A tryptophan lies among the aromatic and aliphatic side chains of a largely helical site on the target, a bacterial HTH iclR-type domain-containing protein. The binder was an 86-residue helical minibinder. All structures were predicted and all binding outcomes inferred from them, with nothing measured.

Target sequence: MDSKNKIKDNENFSSGFYDWAIFLINFYQRINKRLGLDFESFLILQVVVSYNVYLMNKNKKLSLESLSFEFEKSSNAEFLNNSKLTVTSISSSLNIPRETVKRKVLFLQNKNYLTINPDKTIQISKNYTNIFPSFASGTTLDLARLLQRWDKKNIITKFLNLEI

Starting binder sequence: MTIRELAELFLDELEAAFEENGLDISALDSDNVSDEDLVKAFEVFTEAIVKFFSEHLADIEDLEDYLKEFFDIFLELTRERVREKR

The predicted pose of the binder on its target:
């Protein structure tokens, strides 16, 4: 109809939703194919990972590269053991029934992604610390590609200026 | 189902979800969406596509190429539906 009002499809903000959908679906597929997890199990794993990342950043102000290096070099049981996460705290954080979280944490332990300590706290296992850097790097690259597609469509500024 | 039929189904489901949230499907084809509606549309779209993917689009070879074609068709269908509602 009016090609001047749609100078390029890239200026229509809603077209960026499709790039977002592709990013999300690729991410879900990587979770399934590379980690062997359903998404709910992945969320539980990520609560544990994210809390440890939060503590590391709060204490040391690490960059993304430094964080990946820290996980790769870390056999640091003391760092991971400072986590106070339990089945109950994860259940509250994700609004997932406690019985479901318990079952999924046991599943994650059987995959050697998590360890349940004798005091019932939960920590990242060494097996996952070997996998995390590659998975995190892939996620970061996919995010960078998403941002580049949005920038090419001239919608990044709209996101930066949203009044939330 | 054909890719076009899936895109039609997704558009129907998305339009229903928009309506439930006080949004009009025309927001997907408009440059003049308020910041508040844009954030809400993004949230509704995200929930809808995750649900739709889990129900309909799993197990597709070359998924990224398939999704690009799917969304090209979806955009065409959205524009047609917006025009018909006017």
């Amino acid at each position: 109809m009016d090609s001047k009002n749609k100078i390029k499809d890239n200026e229509n903000f809603s077209s960026g939703f499709y790039d977002w959908a592709i990013f999300l679906i690729n991410f879900y597929q990587r979770i399934n194919k590379r980690l062997g997890l359903d998404f709910e199990s992945f969320l539980i794993l990520q609560v544990v990972v994210s809390y440890n990342v939060y503590l590391m950043n709060k204490n040391k102000k690490l960059s993304l590269e430094s964080l990946s290096f820290e996980f790769e070099k870390s056999s640091n049981a003391e760092f991971l053991n400072n986590s106070k996460l339990t089945v109950t705290s994860i259940s509250s954080s994700l609004n997932i029934p406690r019985e479901t979280v318990k079952r999924k944490v046991l599943f994650l332990q059987n995959k050697n992604y998590l360890t349940i300590n004798p005091d019932k706290t939960i920590q990242i296992s060494k097996n996952y610390t070997n996998i995390f850097p590659s998975f995190a790097s892939g996620t970061t690259l996919d995010l960078a590609r998403l941002l580049q597609r949005w920038d090419k469509k001239n919608i990044i500024t709209k996101f930066l200026n949203l009044e939330i | 189902m054909t890719i076009r039929e899936l895109a039609e189904l997704f558009l129907d489901e998305l339009e229903a979800a928009f309506e439930e949230n006080g949004l009009d499907i025309s927001a997907l084809d408009s440059d003049n969406v308020s910041d508040e509606d844009l954030v809400k549309a993004f949230e509704v779209f995200t929930e809808a596509i995750v649900k739709f993917f889990s129900e309909h689009l799993a197990d597709i070879e070359d998924l990224e190429d398939y999704l690009k074609e799917f969304f090209d068709i979806f955009l065409e269908l959205t524009r047609e539906r917006v025009r018909e509602k006017r």

## Candidate 1: K68R

With K68R, the binder was predicted to hold the target more firmly than the starting design did. Lys68, in the binder's third helix, had only grazed target Ile22. Arginine packed against Ile22 and Arg149 and formed a salt bridge with target Asp19, which probably outweighed the nearby positive charge of Arg149. The substitution was carried forward.

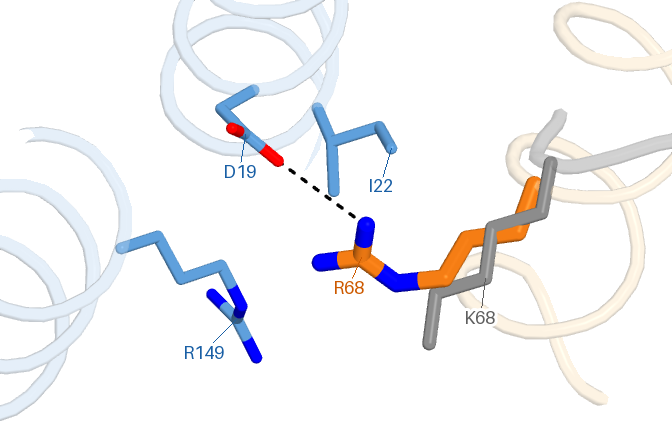
K68R beside target Asp19, Ile22 and Arg149, with the old side chain gray, the new one orange and target residues blue, as in all close-ups. Each close-up shows one of several predicted models, with close polar atoms joined by dashes; the discussion ignores those that don't recur across predictions.

## Candidate 2: S30K+F42S+F45M+V50Q

S30K+F42S+F45M+V50Q greatly hurt predicted binding relative to the best design so far, and no reliable pose emerged. In the binder's second helix, Phe42 had packed against target Phe17 and Trp20, Phe45 against Phe17, Tyr18 and Ala21, and Val50 against Tyr28. Loop residue Ser30 had made no stable contact. Losing aromatic rings and adding polar groups plausibly undermined the hydrophobic interface.

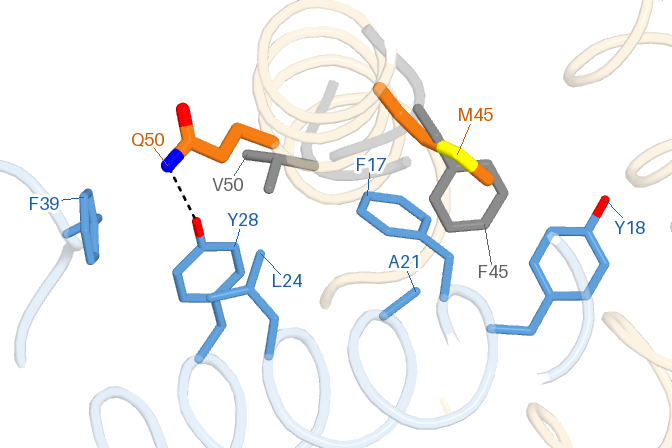
F45M and V50Q with target Phe17, Tyr18, Ala21, Leu24, Tyr28 and Phe39.

## Candidate 3: L75F

The L75F variant was expected to associate less readily than the best design so far. Both side chains packed against target Tyr18 from the third helix, and binder Asp29 gained a hydrogen bond to target Ser14. These contacts did not explain the decline.

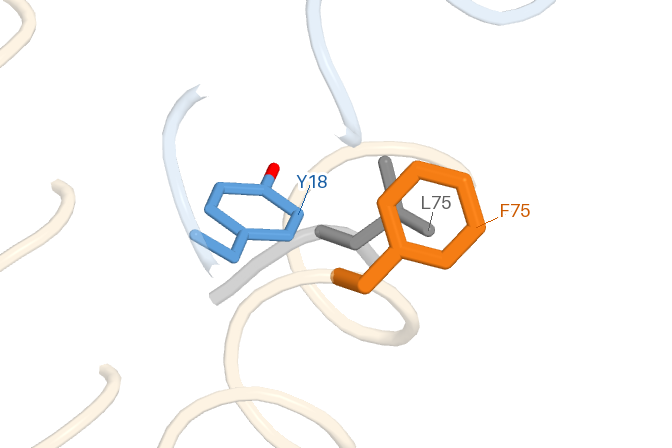
L75F beside target Tyr18.

## Candidate 4: L38E+L63V+L67V+F71L

L38E+L63V+L67V+F71L was a probable severe impairment, and the complex could not be modelled with confidence. Binder Leu38 had rested on target Phe13, while Leu63, Leu67 and Phe71 together covered the target helix from Tyr18 to Gln29. A charge beside an aromatic ring and smaller side chains along the third helix could each have contributed.

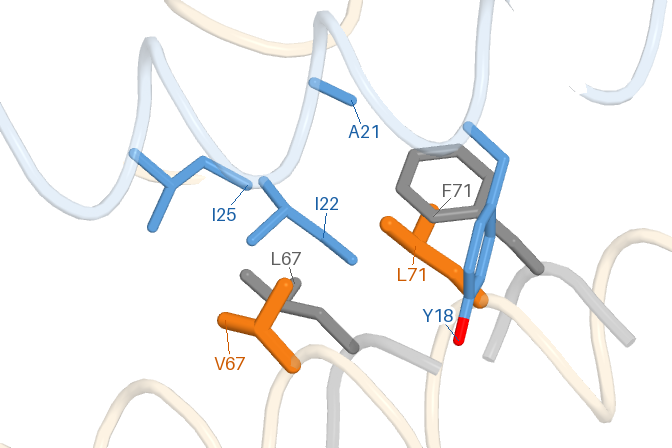
F71L and L67V with target Tyr18, Ala21, Ile22 and Ile25.

## Candidate 5: T46S+I49R+R68Q+F71E

With T46S+I49R+R68Q+F71E installed, the binder was predicted to be far inferior, and its placement was uncertain. Binder Thr46 had hydrogen-bonded to target Trp20, and Arg68 had paired with Asp19. Binder Ile49 and Phe71 had both packed on target Ala21 and its hydrophobic neighbours. Charges at those positions would be costly to bury, and glutamine could not form the salt bridge.

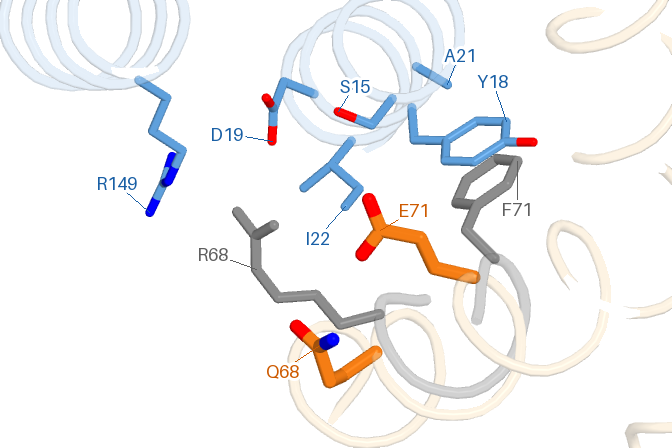
F71E and R68Q, laid onto the earlier design's pose, with target Ser15, Tyr18, Asp19, Ala21, Ile22 and Arg149.

## Candidate 6: L6N

Computed binding for L6N was essentially unaltered. Neither leucine nor asparagine at this position in the binder's first helix made lasting contact with the target. The best design so far still carried K68R alone.

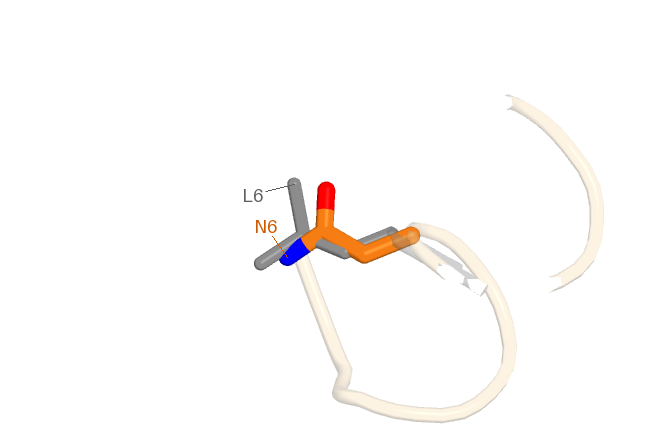
L6N, with no target residue close enough to be drawn.

## Candidate 7: F42M+V50A+L67A+R86Q

With F42M+V50A+L67A+R86Q, the binder was predicted to hold the target less firmly, and no dependable pose was found. Methionine replaced the ring that had met target Phe17 and Trp20. The alanines shortened side chains that had reached target Tyr28 (from position 50) and Ile22 and Ile25 (from 67). The binder's terminal Arg86 had no stable contact, so reduced packing was the likelier cause.

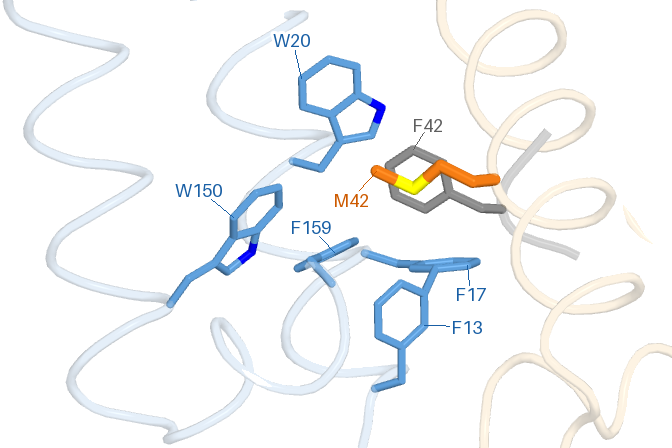
F42M with target Phe13, Phe17, Trp20, Trp150 and Phe159.

## Candidate 8: S30E+F45V+L63V+R68K

S30E+F45V+L63V+R68K hurt predicted binding badly and left the pose unresolved. Besides charging a binder loop, it removed the ring facing target Phe17, Tyr18 and Ala21, shortened the side chain at Ile25 and Gln29, and withdrew the arginine paired with Asp19. Their separate effects could not be distinguished.

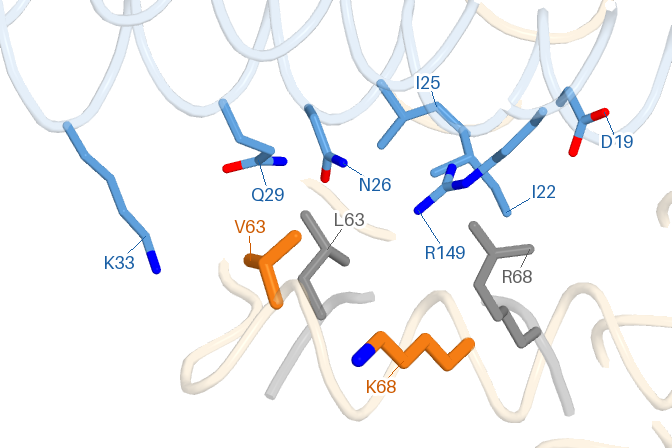
L63V and R68K with target Asp19, Ile22, Ile25, Asn26, Gln29, Lys33 and Arg149.

## Candidate 9: V50L

The V50L variant was expected to associate more readily than the best design so far. Valine in the second helix had touched target Tyr28, whereas the longer leucine also reached Leu24. This wider hydrophobic contact apparently outweighed the loss of packing between binder Leu63 and target Ile25. V50L was retained alongside K68R.

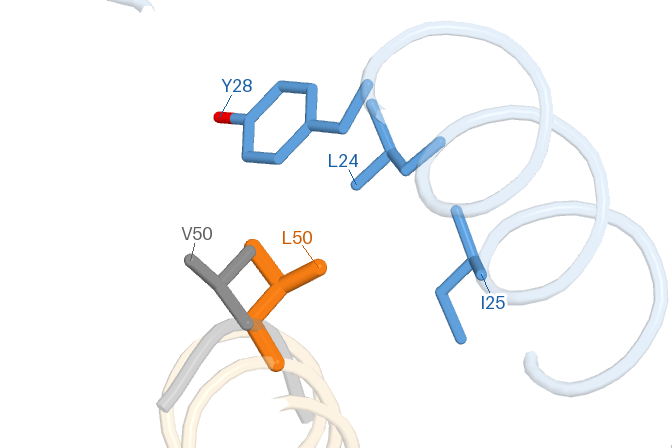
V50L with target Leu24, Ile25 and Tyr28.

## Candidate 10: T46S+F53Y+L63V+L67A

T46S+F53Y+L63V+L67A was a probable large improvement and was carried forward in full. Binder Phe53 had packed against target Ile25. Tyrosine instead lay against Tyr28, Gln29 and Asn32 and hydrogen-bonded to the latter two, a chemistry suited to this more polar end of the site. Binder Ser46 preserved the hydrogen bond to target Trp20, Val63 touched Ile25 and Gln29, and Ala67 kept Ile25 but lost Ile22.

The pose shifted, bringing binder Phe42 onto target Phe159 and moving binder Phe45 from target Tyr18 to Trp20. The smaller side chains may have permitted this, but no substitution could be credited individually. T46S, L63V and L67A had each appeared in poorer candidates, showing that a group's outcome need not describe its members.

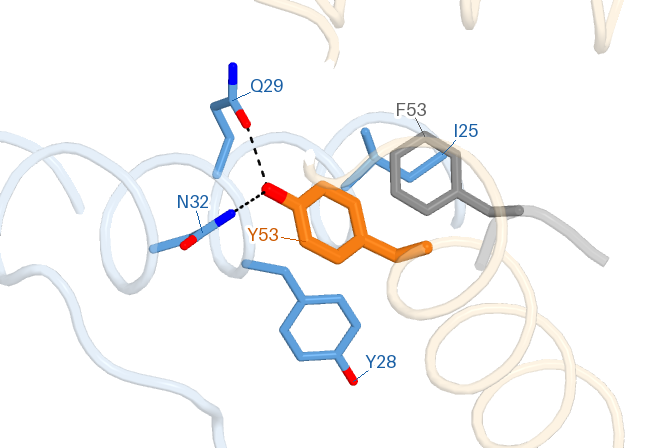
F53Y with target Ile25, Tyr28, Gln29 and Asn32.

## Candidate 11: L75F

With L75F installed in this new background, the binder was predicted to be roughly equivalent to the best design so far. Leu75 now packed on target Phe13, while phenylalanine met Ser14, Phe17 and Tyr18. The exchange brought no evident advantage, and leucine was kept.

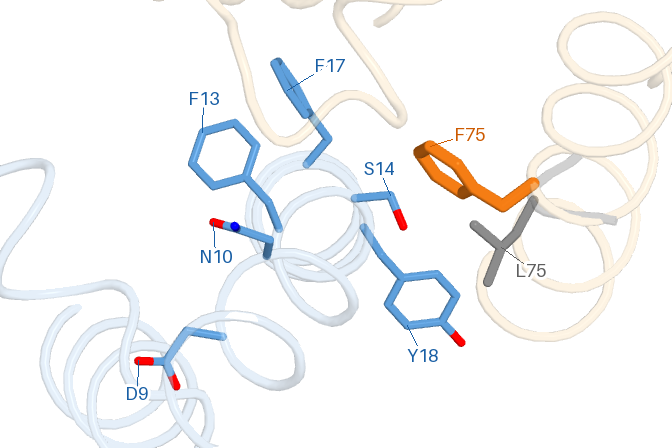
L75F with target Asp9, Asn10, Phe13, Ser14, Phe17 and Tyr18.

## Candidate 12: F45G+L50I+I60V+A67G

Computed binding for F45G+L50I+I60V+A67G was much weaker. Binder Phe45 had covered target Phe17, Trp20 and Ala21, but glycine scarcely reached Phe17. Binder Ile50 kept target Tyr28 but lost Phe39, Gly67 lost Ile25, and the backbone hydrogen bond from loop position 60 moved from target Gln29 to Lys33. Lost packing probably dominated, and glycines may also have destabilized the binder's helices.

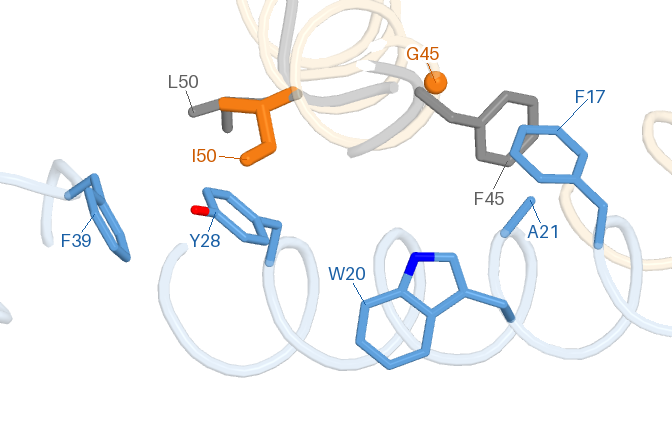
F45G and L50I with target Phe17, Trp20, Ala21, Tyr28 and Phe39.

## Candidate 13: L28I+V39L+F45D+E64M

With L28I+V39L+F45D+E64M, the binder was predicted to hold the target far less firmly, without a trustworthy pose. Binder Leu28 had packed on target Phe17, and binder Val39 had brushed Leu162. Aspartate at 45 introduced a charge where a ring had met target Phe17 and Trp20, a likely liability. Methionine could not reproduce the hydrogen bond from binder Glu64 to target Asn26.

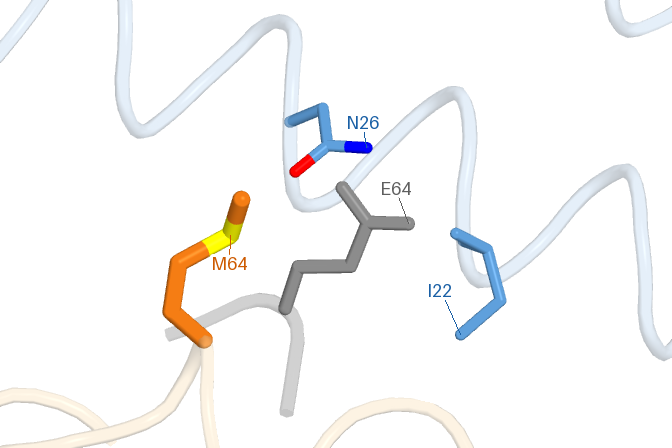
E64M, laid onto the earlier design's pose, with target Ile22 and Asn26.

## Candidate 14: E64K

E64K hurt predicted binding. Glu64, in the binder's third helix, had packed against target Ile22 and Asn26 and hydrogen-bonded to Asn26. Lysine lost these contacts and lay near target Arg145, suggesting that charge repulsion added to the cost.

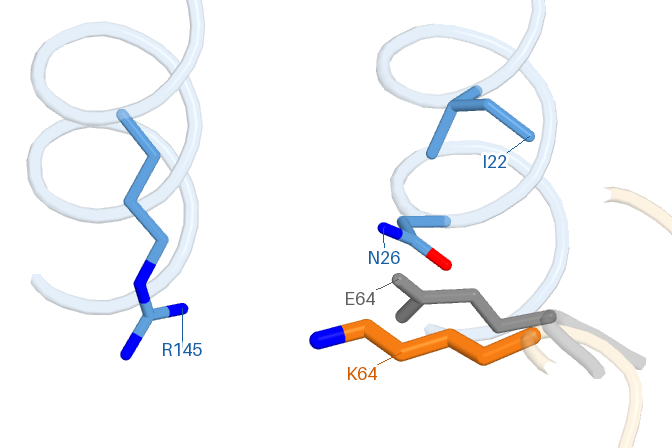
E64K with target Ile22, Asn26 and Arg145.

## Candidate 15: I49L+Y53S+E64T+F74V

The I49L+Y53S+E64T+F74V variant was expected to associate far less readily, and its binding mode remained undefined. Binder Ile49 had fitted against target Ala21, Leu24 and Ile25, while Phe74 had no persistent contact. Serine and threonine were probably too short to maintain the hydrogen bonds from binder Tyr53 and Glu64.

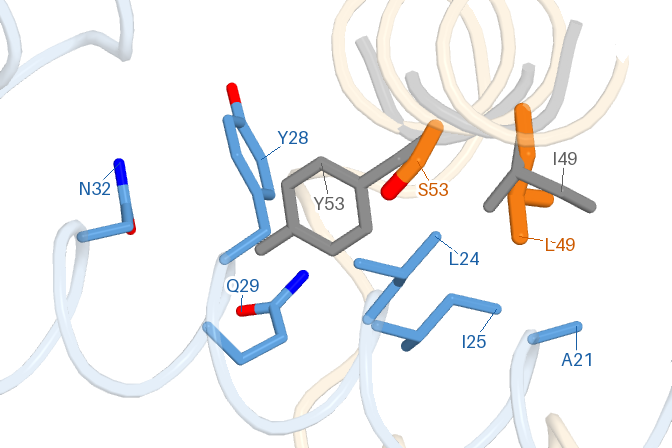
I49L and Y53S with target Ala21, Leu24, Ile25, Tyr28, Gln29 and Asn32.

## The final design and the target's preferences

Candidate 10, carrying T46S+V50L+F53Y+L63V+L67A+K68R, was the best overall. It had a confidently modelled interface and far better predicted binding than the starting design.

Final binder sequence: MTIRELAELFLDELEAAFEENGLDISALDSDNVSDEDLVKAFEVFSEAILKFYSEHLADIEDVEDYAREFFDIFLELTRERVREKR

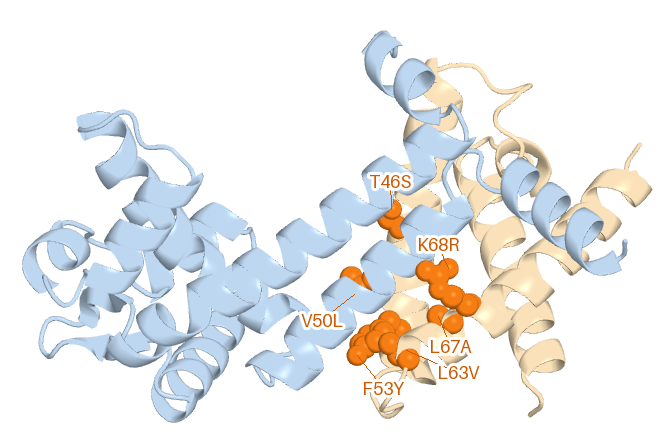
The final complex, with the target pale blue, the binder pale orange and side chains that differ from the start as orange spheres.

The predictions favored a hydrophobic face over target Phe17, Trp20, Ala21, Leu24, Ile25 and Tyr28, built from phenylalanines at binder positions 42, 45 and 71, isoleucine at 49 and leucine at 50. Around it, they favored side chains making specific polar contacts: binder Ser46 to target Trp20, Tyr53 to Gln29 and Asn32, and Glu64 to Asn26. Arginine was preferred at binder position 68, although its salt bridge to target Asp19 was absent from the final pose. Small hydrophobic residues at binder positions 63 and 67 suited target Ile25 in the final combination.

The predictions disfavored lysine at binder position 64 and gave no reason to enlarge Leu75. Every candidate that replaced a central phenylalanine or introduced a charge into the hydrophobic face fared worse, although those substitutions were only tried in groups.